Target, a PD(D/E)XK endonuclease domain-containing protein from an unclassified Acinetobacter: MEFIEQIKEVMKESRKEMHVDQIAEAIVAKYPHTQQHLDVLSKKISSILSKDIDKYKTKSEFTKPKNSKGAPRRGIYRLKIKKVVPDIVPPPPTVNALYTGKAGEFAVMAELLFFGFNTSYMAVDDGIDLVAAKDNKYFHIQVKTANISESNNQYRFTINQRSYDSKDASSTFYIFVLRSCNGPSYVNNPNRG

Starting minibinder: MIRIEIDFDGDELVIEYDGDTNELKIRTDDGKEKTLPTDDEKRSYIYVSDNKDFAVKLLKRISDPDELILAVKKGGEELEFLN

A model of the two together, with the target as the first chain:
């Protein structure tokens, strides 16, 4: 790893302006095989960062903060951080399980309407949630809804034999409604959606 | 990636959806696996396995918030009706 990349890495972790002495200390702490005295490292860092700013001007990844009077602050540098997705995405609201199940049923009804099915609720909760109707055919539907948990987008459902056999399961559709709630997620790239 | 494991009274079905490739991977407990493309403009399709009679259809791909709606049926013929 090039020395300038080491500088960037420790400044990213800090997320604030740093004096070159602080940068040198962070480098020695993170890269313990560094074989230079701290004051030598501080001078090297200062030279590298000032030259980078002089060479690239507004295109430099570094900036030199100024005091309230507009004068440069001695030895202080800041890594320019692109606007990033916040480190903290608000947690999903805690939703009562009855509301979550009902929301899933409504989501299924909405999608089935777009497929041209009429839908209705069963008056008695007997493990069948909905009836879908199209072209004089009727289908039993059981809806299973799962909210995204801390489980890394993994879901497990069990359809036991009693529910399967006793409800004519060969004609039953099981519709799964799954919600993924992610903060800044490198697995589910938000730019894709 | 979303991973779903469904146990139909000992008959297991594993479904993995990759939002980056828009692919469903479907695996049955007999070791058969199938990868199915799910383009945004297409209703996905039916059929899973030679030895296990499952059909899987993607009803809705995730938007904001991320959400997936899948229809699964054991016994494949009637799922064609959802096409």
């Amino acid at each position: 790893m090039e020395f300038i990349e080491q500088i960037k890495e420790v400044m990213k972790e800090s997320r604030k302006e740093m004096h070159v002495d602080q940068i040198a200390e962070a480098i020695v702490a993170k890269y313990p095989h560094t074989q230079q005295h701290l004051d030598v490292l501080s001078k090297k860092i200062s030279s590298i960062l000032s030259k980078d700013i002089d060479k690239y001007k507004t295109k430099s990844e570094f900036t030199k903060p100024k005091n309230s009077k507009g004068a440069p602050r001695r030895g202080i540098y800041r890594l320019k951080i692109k606007k990033v997705v916040p480190d903290i995405v608000p947690p999903p609201p805690t939703v009562n399980a009855l509301y979550t199940g009902k929301a899933g049923e409504f989501a299924v009804m909405a999608e089935l309407l777009f497929f041209g099915f009429n839908t209705s609720y069963m008056a008695v909760d007997d493990g069948i949630d909905l009836v879908a109707a199209k072209d004089n055919k009727y289908f039993h539907i059981q809806v299973k809804t799962a909210n995204i948990s801390e489980s890394n987008n993994q879901y497990r459902f069990t359809i036991n034999q009693r529910s399967y056999d006793s409800k004519d399961a060969s004609s039953t559709f099981y519709i799964f409604v799954l919600r993924s709630c992610n903060g800044p997620s490198y697995v589910n790239n938000p730019n894709r959606g | 990636m979303i991973r779903i494991e469904i146990d139909f009274d000992g008959d297991e079905l594993v479904i993995e959806y990759d939002g980056d490739t828009n692919e469903l991977k479907i695996r049955t407990d007999d070791g058969k696996e199938k990868t199915l493309p799910t383009d945004d403009e297409k209703r996905s399709y039916i059929y899973v396995s030679d030895n296990k009679d499952f059909a899987v259809k993607l009803l809705k791909r995730i938007s904001d918030p991320d959400e997936l709606i899948l229809a699964v049926k054991k016994g494949g013929e009637e799922l064609e009706f959802l096409n």

All structures and outcomes here are computed predictions for the binding interface, not measurements.

## Variant 1: position 71

With p.Ala71Asp, the binder is predicted to bind far more loosely than the starting design, which remains the template for further mutations. Binder Ala71 rests against target Ile175, whereas aspartate only grazes target Phe173, Tyr174 and Ile175, and the pose shifts. A charge is probably costly on this nonpolar surface.

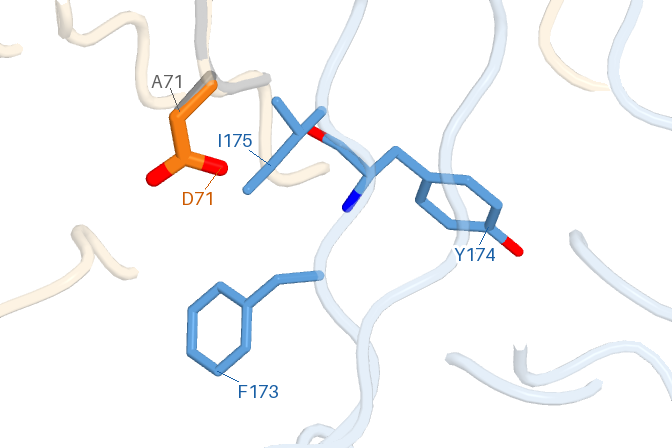
p.Ala71Asp by target Phe173, Tyr174 and Ile175, with the old binder laid onto the new pose; old side chains are gray, new ones orange and target residues blue. Throughout, dashed lines are the polar contacts of just the one model drawn; only those that persist from model to model count as bonds in the text.

## Variant 2: position 6

The p.Ile6Val variant is modelled as about as good a binder as the template, which is retained. In the binder's first strand, valine meets target Phe176 just as isoleucine does, so the missing carbon appears dispensable here.

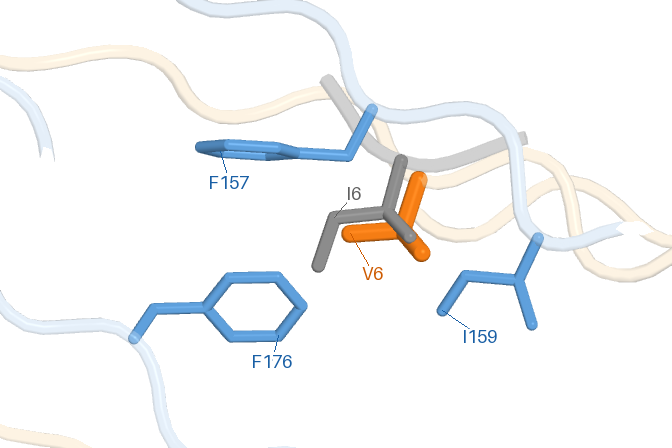
p.Ile6Val by target Phe157, Ile159 and Phe176.

## Variant 3: position 69

Set against the template, p.Ile69Phe is a stronger predicted binder and takes its place. Isoleucine in the binder's sixth strand contacts target Val177. The ring also reaches target Ile175 and helix residues Ala107, Val108 and Glu111, plausibly filling space between strand and helix. The pose shifts, bringing binder Ile6 against target Phe157.

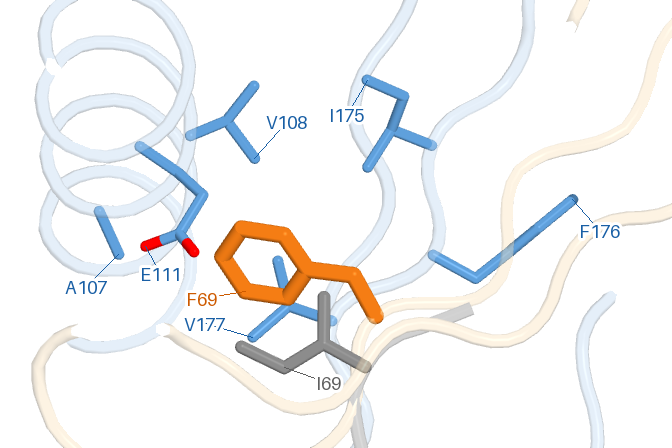
p.Ile69Phe by target Ala107, Val108, Glu111, Ile175 and Val177, with the old binder superposed.

## Variant 4: positions 43, 60, 66 and 73

Introducing p.Arg43His, p.Lys60Arg, p.Asp66Glu and p.Lys73Tyr lowers predicted affinity, so the template stands. His43 loses arginine's contact with target Phe115. Tyr73 lies along target Ser170 through Phe173 but gives up lysine's hydrogen bond to the Ser170 backbone. Binder positions 60 and 66 hardly engage the target before or after. No single mutation can be blamed.

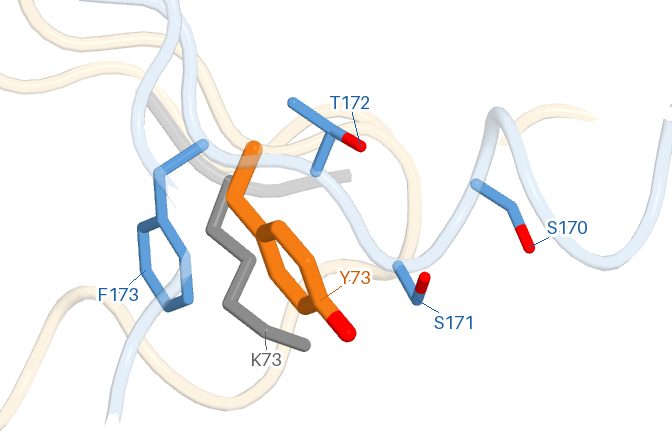
p.Lys73Tyr by target Ser170, Ser171, Thr172 and Phe173.

## Variant 5: positions 61, 81 and 82

After p.Arg61Tyr, p.Phe81Val and p.Leu82Glu, modelled binding deteriorates sharply, and the variant is dropped. Tyr61 cannot keep arginine's salt bridge to target Glu111. In the binder's terminal loop, Val81 keeps target Phe117 and gains Phe115 but loses Phe139 and Phe173, while Glu82 brings a charge near this aromatic patch. Each could contribute.

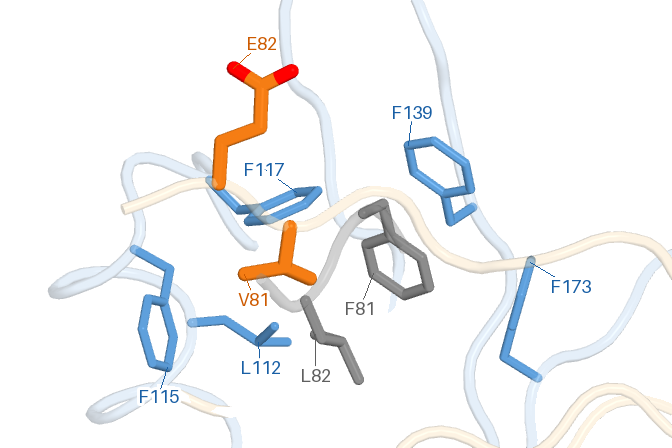
p.Phe81Val and p.Leu82Glu by target Leu112, Phe115, Phe117, Phe139 and Phe173.

## Variant 6: positions 2, 15 and 69

For p.Ile2Lys, p.Ile15Phe and p.Phe69Ile, the computed result is weaker binding, and the template stays. Lys2 trades target Tyr155 for Ile148, and binder position 15 has no lasting contact either way. Ile69 retains only target Glu111 among the ring's partners, consistent with variant 3, although the other mutations may matter too.

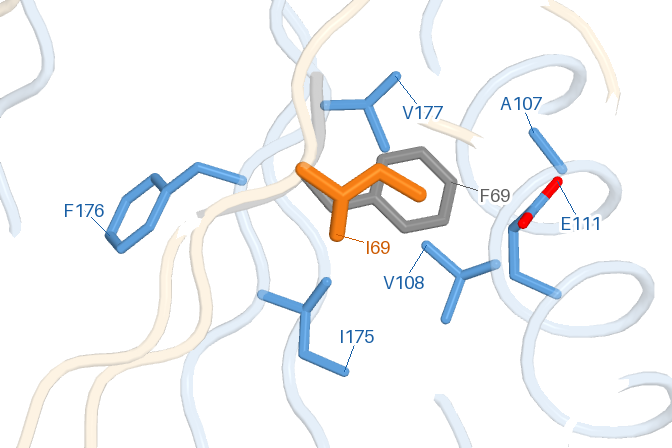
p.Phe69Ile by target Ala107, Val108, Glu111, Ile175 and Val177.

## Variant 7: position 6

With p.Ile6Ala, the binder is expected to hold the target more loosely, leaving the template unchanged. Isoleucine contacts target Phe157 and Phe176, but alanine merely brushes Phe157. Since valine was tolerated earlier, this site seems to need some minimum of nonpolar bulk.

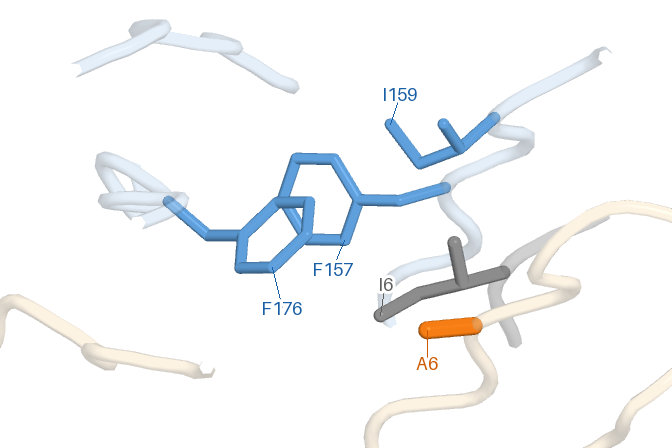
p.Ile6Ala by target Phe157, Ile159 and Phe176.

## Variant 8: positions 6, 37, 62 and 69

The variant with p.Ile6Phe, p.Pro37Ile, p.Ile62Arg and p.Phe69Trp is a far worse predicted binder and is discarded. Phe6 keeps isoleucine's partners, and binder position 37 loses only a faint contact. Arg62 loses target Glu111 and Phe114, including a hydrogen bond from the binder backbone, and Trp69 loses target Ile175. The bigger rings may fit poorly, but their effect cannot be separated from the loss at 62.

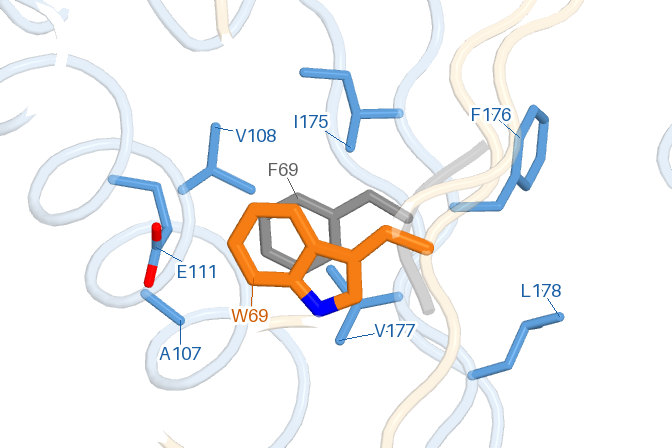
p.Phe69Trp by target Ala107, Val108, Glu111, Ile175 and Val177.

## Variant 9: position 62

The p.Ile62Gln variant is computed to be roughly equivalent to the template and is not carried forward. This binder loop residue no longer packs against target Glu111, but keeps its backbone hydrogen bond to it and its contact with target Phe114. Those interactions may matter more than having a nonpolar side chain.

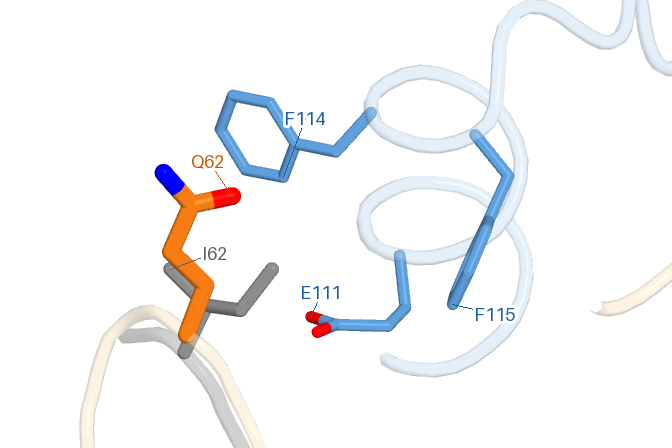
p.Ile62Gln by target Glu111, Phe114 and Phe115.

## Variant 10: positions 71, 79 and 81

Introducing p.Ala71Ile, p.Leu79Phe and p.Phe81Tyr leaves predicted affinity about the same, and the template is kept. Ile71 firms up a marginal contact with target Ile175, while Phe79 loses leucine's contact with target Phe173. Tyr81 hydrogen-bonds to target Lys137 and keeps Phe139 but leaves Phe117 and Phe173. Gains and losses may cancel.

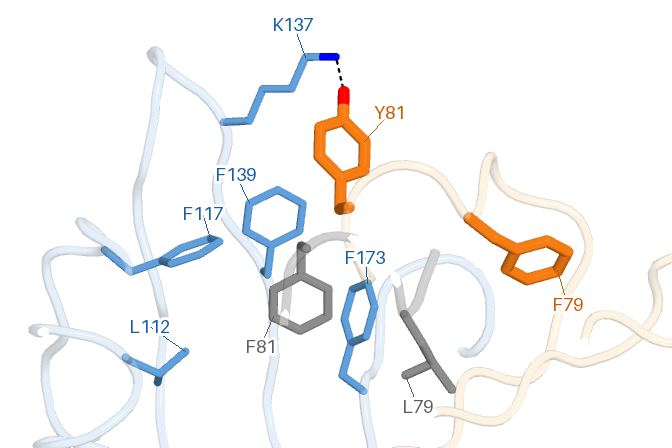
p.Phe81Tyr and p.Leu79Phe by target Phe117, Lys137, Phe139 and Phe173.

## Variant 11: positions 19, 68, 71 and 81

After p.Gly19Glu, p.Leu68His, p.Ala71Ile and p.Phe81Leu, modelled binding improves, and this becomes the template. Glu19 makes no lasting contact, and His68 preserves the backbone pairing with target Leu178. Ile71 again sits against target Ile175. Leu81 keeps the ring's partners and adds target Leu112, Ile141 and Ile175, suggesting that a flexible aliphatic chain settles better into this patch, though no mutation is isolated.

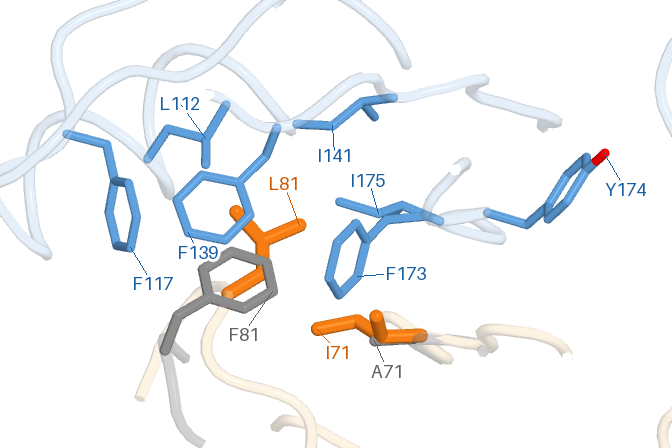
p.Phe81Leu and p.Ala71Ile by target Leu112, Phe117, Phe139, Ile141, Phe173 and Ile175.

## Variant 12: positions 7, 8 and 81

For p.Asp7Glu, p.Phe8Leu and p.Leu81Phe, the prediction is weaker binding, so none is kept. Glu7 holds its backbone pairing but loses the salt bridge to target Arg156. Leu8 retains target Ile159 without reaching Tyr164 or Tyr174, and Phe81 loses target Ile175. The cost may be shared.

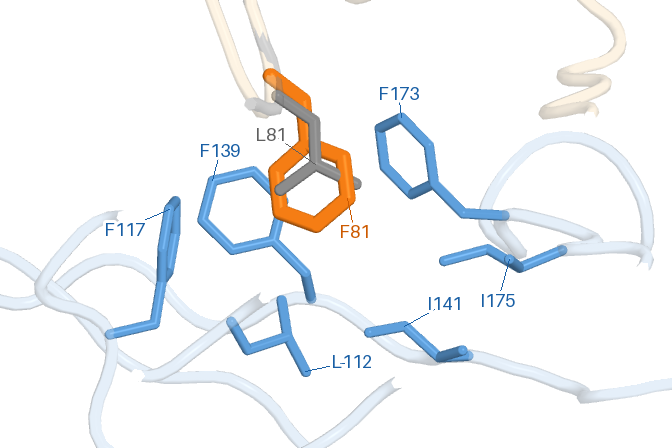
p.Leu81Phe by target Leu112, Phe117, Phe139, Ile141, Phe173 and Ile175, with the old binder superposed.

## Variant 13: positions 5, 9, 67 and 72

With p.Glu5Asp, p.Asp9Gly, p.Glu67Val and p.Val72Ser, predicted binding is far looser, and the template stands. Asp5, perhaps too short, loses glutamate's hydrogen bond to target Gln154 and salt bridge to Arg156. Ser72 loses valine's packing against target Phe176. Gly9 exchanges contact with target Gln161 for a backbone bond to Ile159, and binder position 67 stays peripheral. Backbone pairing survives at 5 and 72, suggesting that it alone is not enough.

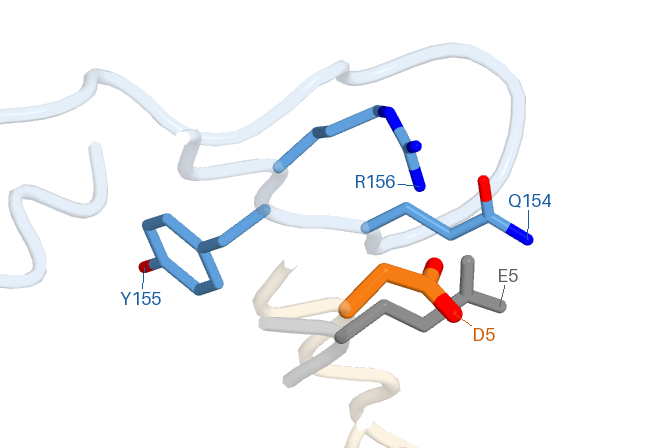
p.Glu5Asp by target Gln154, Tyr155 and Arg156.

## Variant 14: positions 2, 7, 67 and 70

The variant with p.Ile2Leu, p.Asp7Glu, p.Glu67Asn and p.Leu70Met is a worse modelled binder and is set aside. Leu2 adds target Leu178, Asn67 loses only faint contacts, and Met70 preserves target Phe176. Glu7 keeps the salt bridge to target Arg156 this time but leaves Thr158. Binder His68 also loses its backbone pairing with target Leu178. These contacts point to no clear cause.

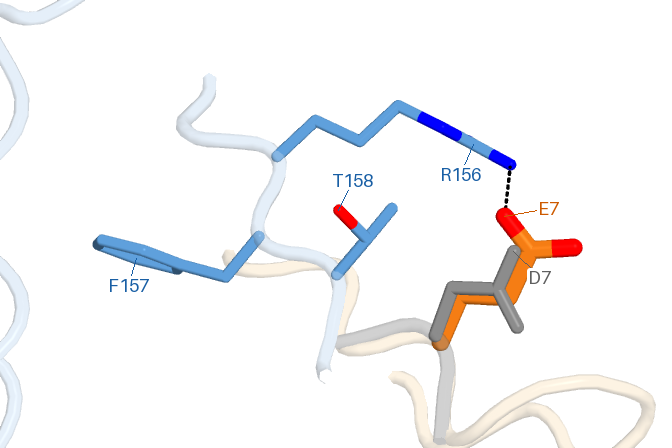
p.Asp7Glu by target Arg156, Phe157 and Thr158, with the old binder superposed.

## Variant 15: positions 68, 74, 81 and 82

Set against the template, the variant with p.His68Tyr, p.Lys74Ser, p.Leu81Asp and p.Leu82Val is a weaker predicted binder and is dropped. Tyr68 keeps its backbone pairing, but Ser74 loses lysine's hydrogen bond to target Tyr164. Asp81 abandons the nonpolar patch, as might be expected of a charged group, and Val82 trades target Glu111, Leu112 and Phe115 for Phe117.

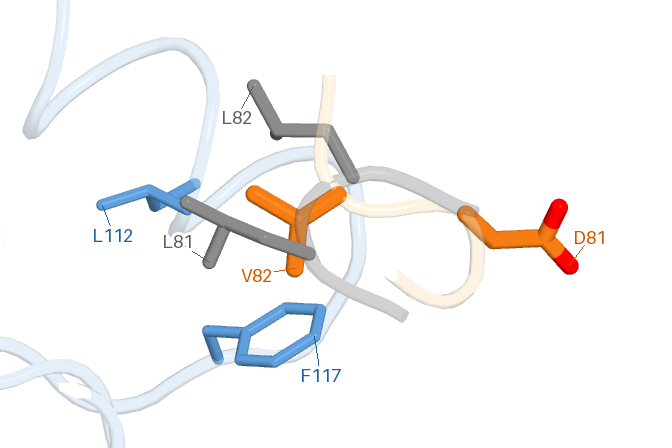
p.Leu81Asp and p.Leu82Val by target Leu112 and Phe117, with the old binder superposed.

## Variant 16: positions 60, 66 and 79

Introducing p.Lys60Arg, p.Asp66Asn and p.Leu79Phe raises predicted affinity, and all are adopted. Unlike the unengaged aspartate, Asn66 contacts target Lys83 and Val84 and hydrogen-bonds to the Val84 backbone. Arg60 moves from grazing target Glu111 to packing against Ile81, despite the like charge of nearby target Arg78. Phe79 keeps target Phe173. The new contacts with this target loop may explain the gain, but Arg60 and Phe79 both appeared earlier in variants that brought none.

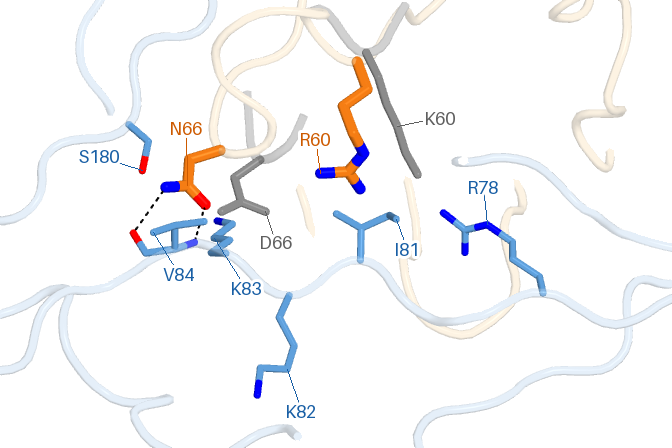
p.Asp66Asn and p.Lys60Arg by target Arg78, Ile81, Lys83 and Val84, with the old binder superposed.

## Final design

Variant 16 is the best overall, with a confidently modelled interface and far better predicted binding than the start. It combines the mutations of variants 3, 11 and 16.

Final sequence: MIRIEIDFDGDELVIEYDEDTNELKIRTDDGKEKTLPTDDEKRSYIYVSDNKDFAVKLLRRISDPNEHFLIVKKGGEEFELLN

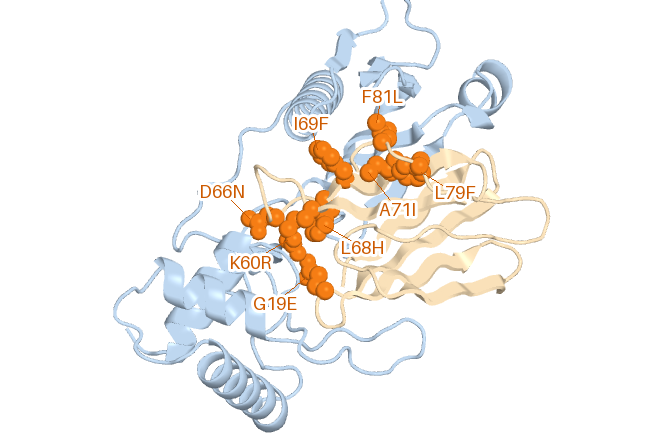
The final complex, with the target pale blue, the binder pale orange and side chains that differ from the start as orange spheres.

## What the predictions favor

The predictions favor two binder strands pairing with target strands: residues 3–9 along target Tyr155–Ile159, and residues 68–72 along target Tyr174–Leu178.

The clearest single gain is phenylalanine at binder position 69, between the target's helix and strand. Position 6 favors isoleucine or valine against the target's aromatic residues, and position 71 accepts alanine or isoleucine against target Ile175.

Evidence from combined mutations is less certain. It favors binder Leu81 and Leu82 on the nonpolar patch around target Leu112, Phe117 and Phe139, with binder Phe8 and Val72 supplying further packing. Among polar binder residues, it favors Glu5 and Asp7 facing target Arg156, Lys73 and Lys74 bonding to target Ser170 and Tyr164, and Asn66 reaching target Val84.

The predictions argue against aspartate at binder position 71 and alanine at 6. More tentatively, they disfavor acidic residues at 81 or 82, tryptophan at 69, arginine at 62 and shortened side chains at 5, 8 or 72.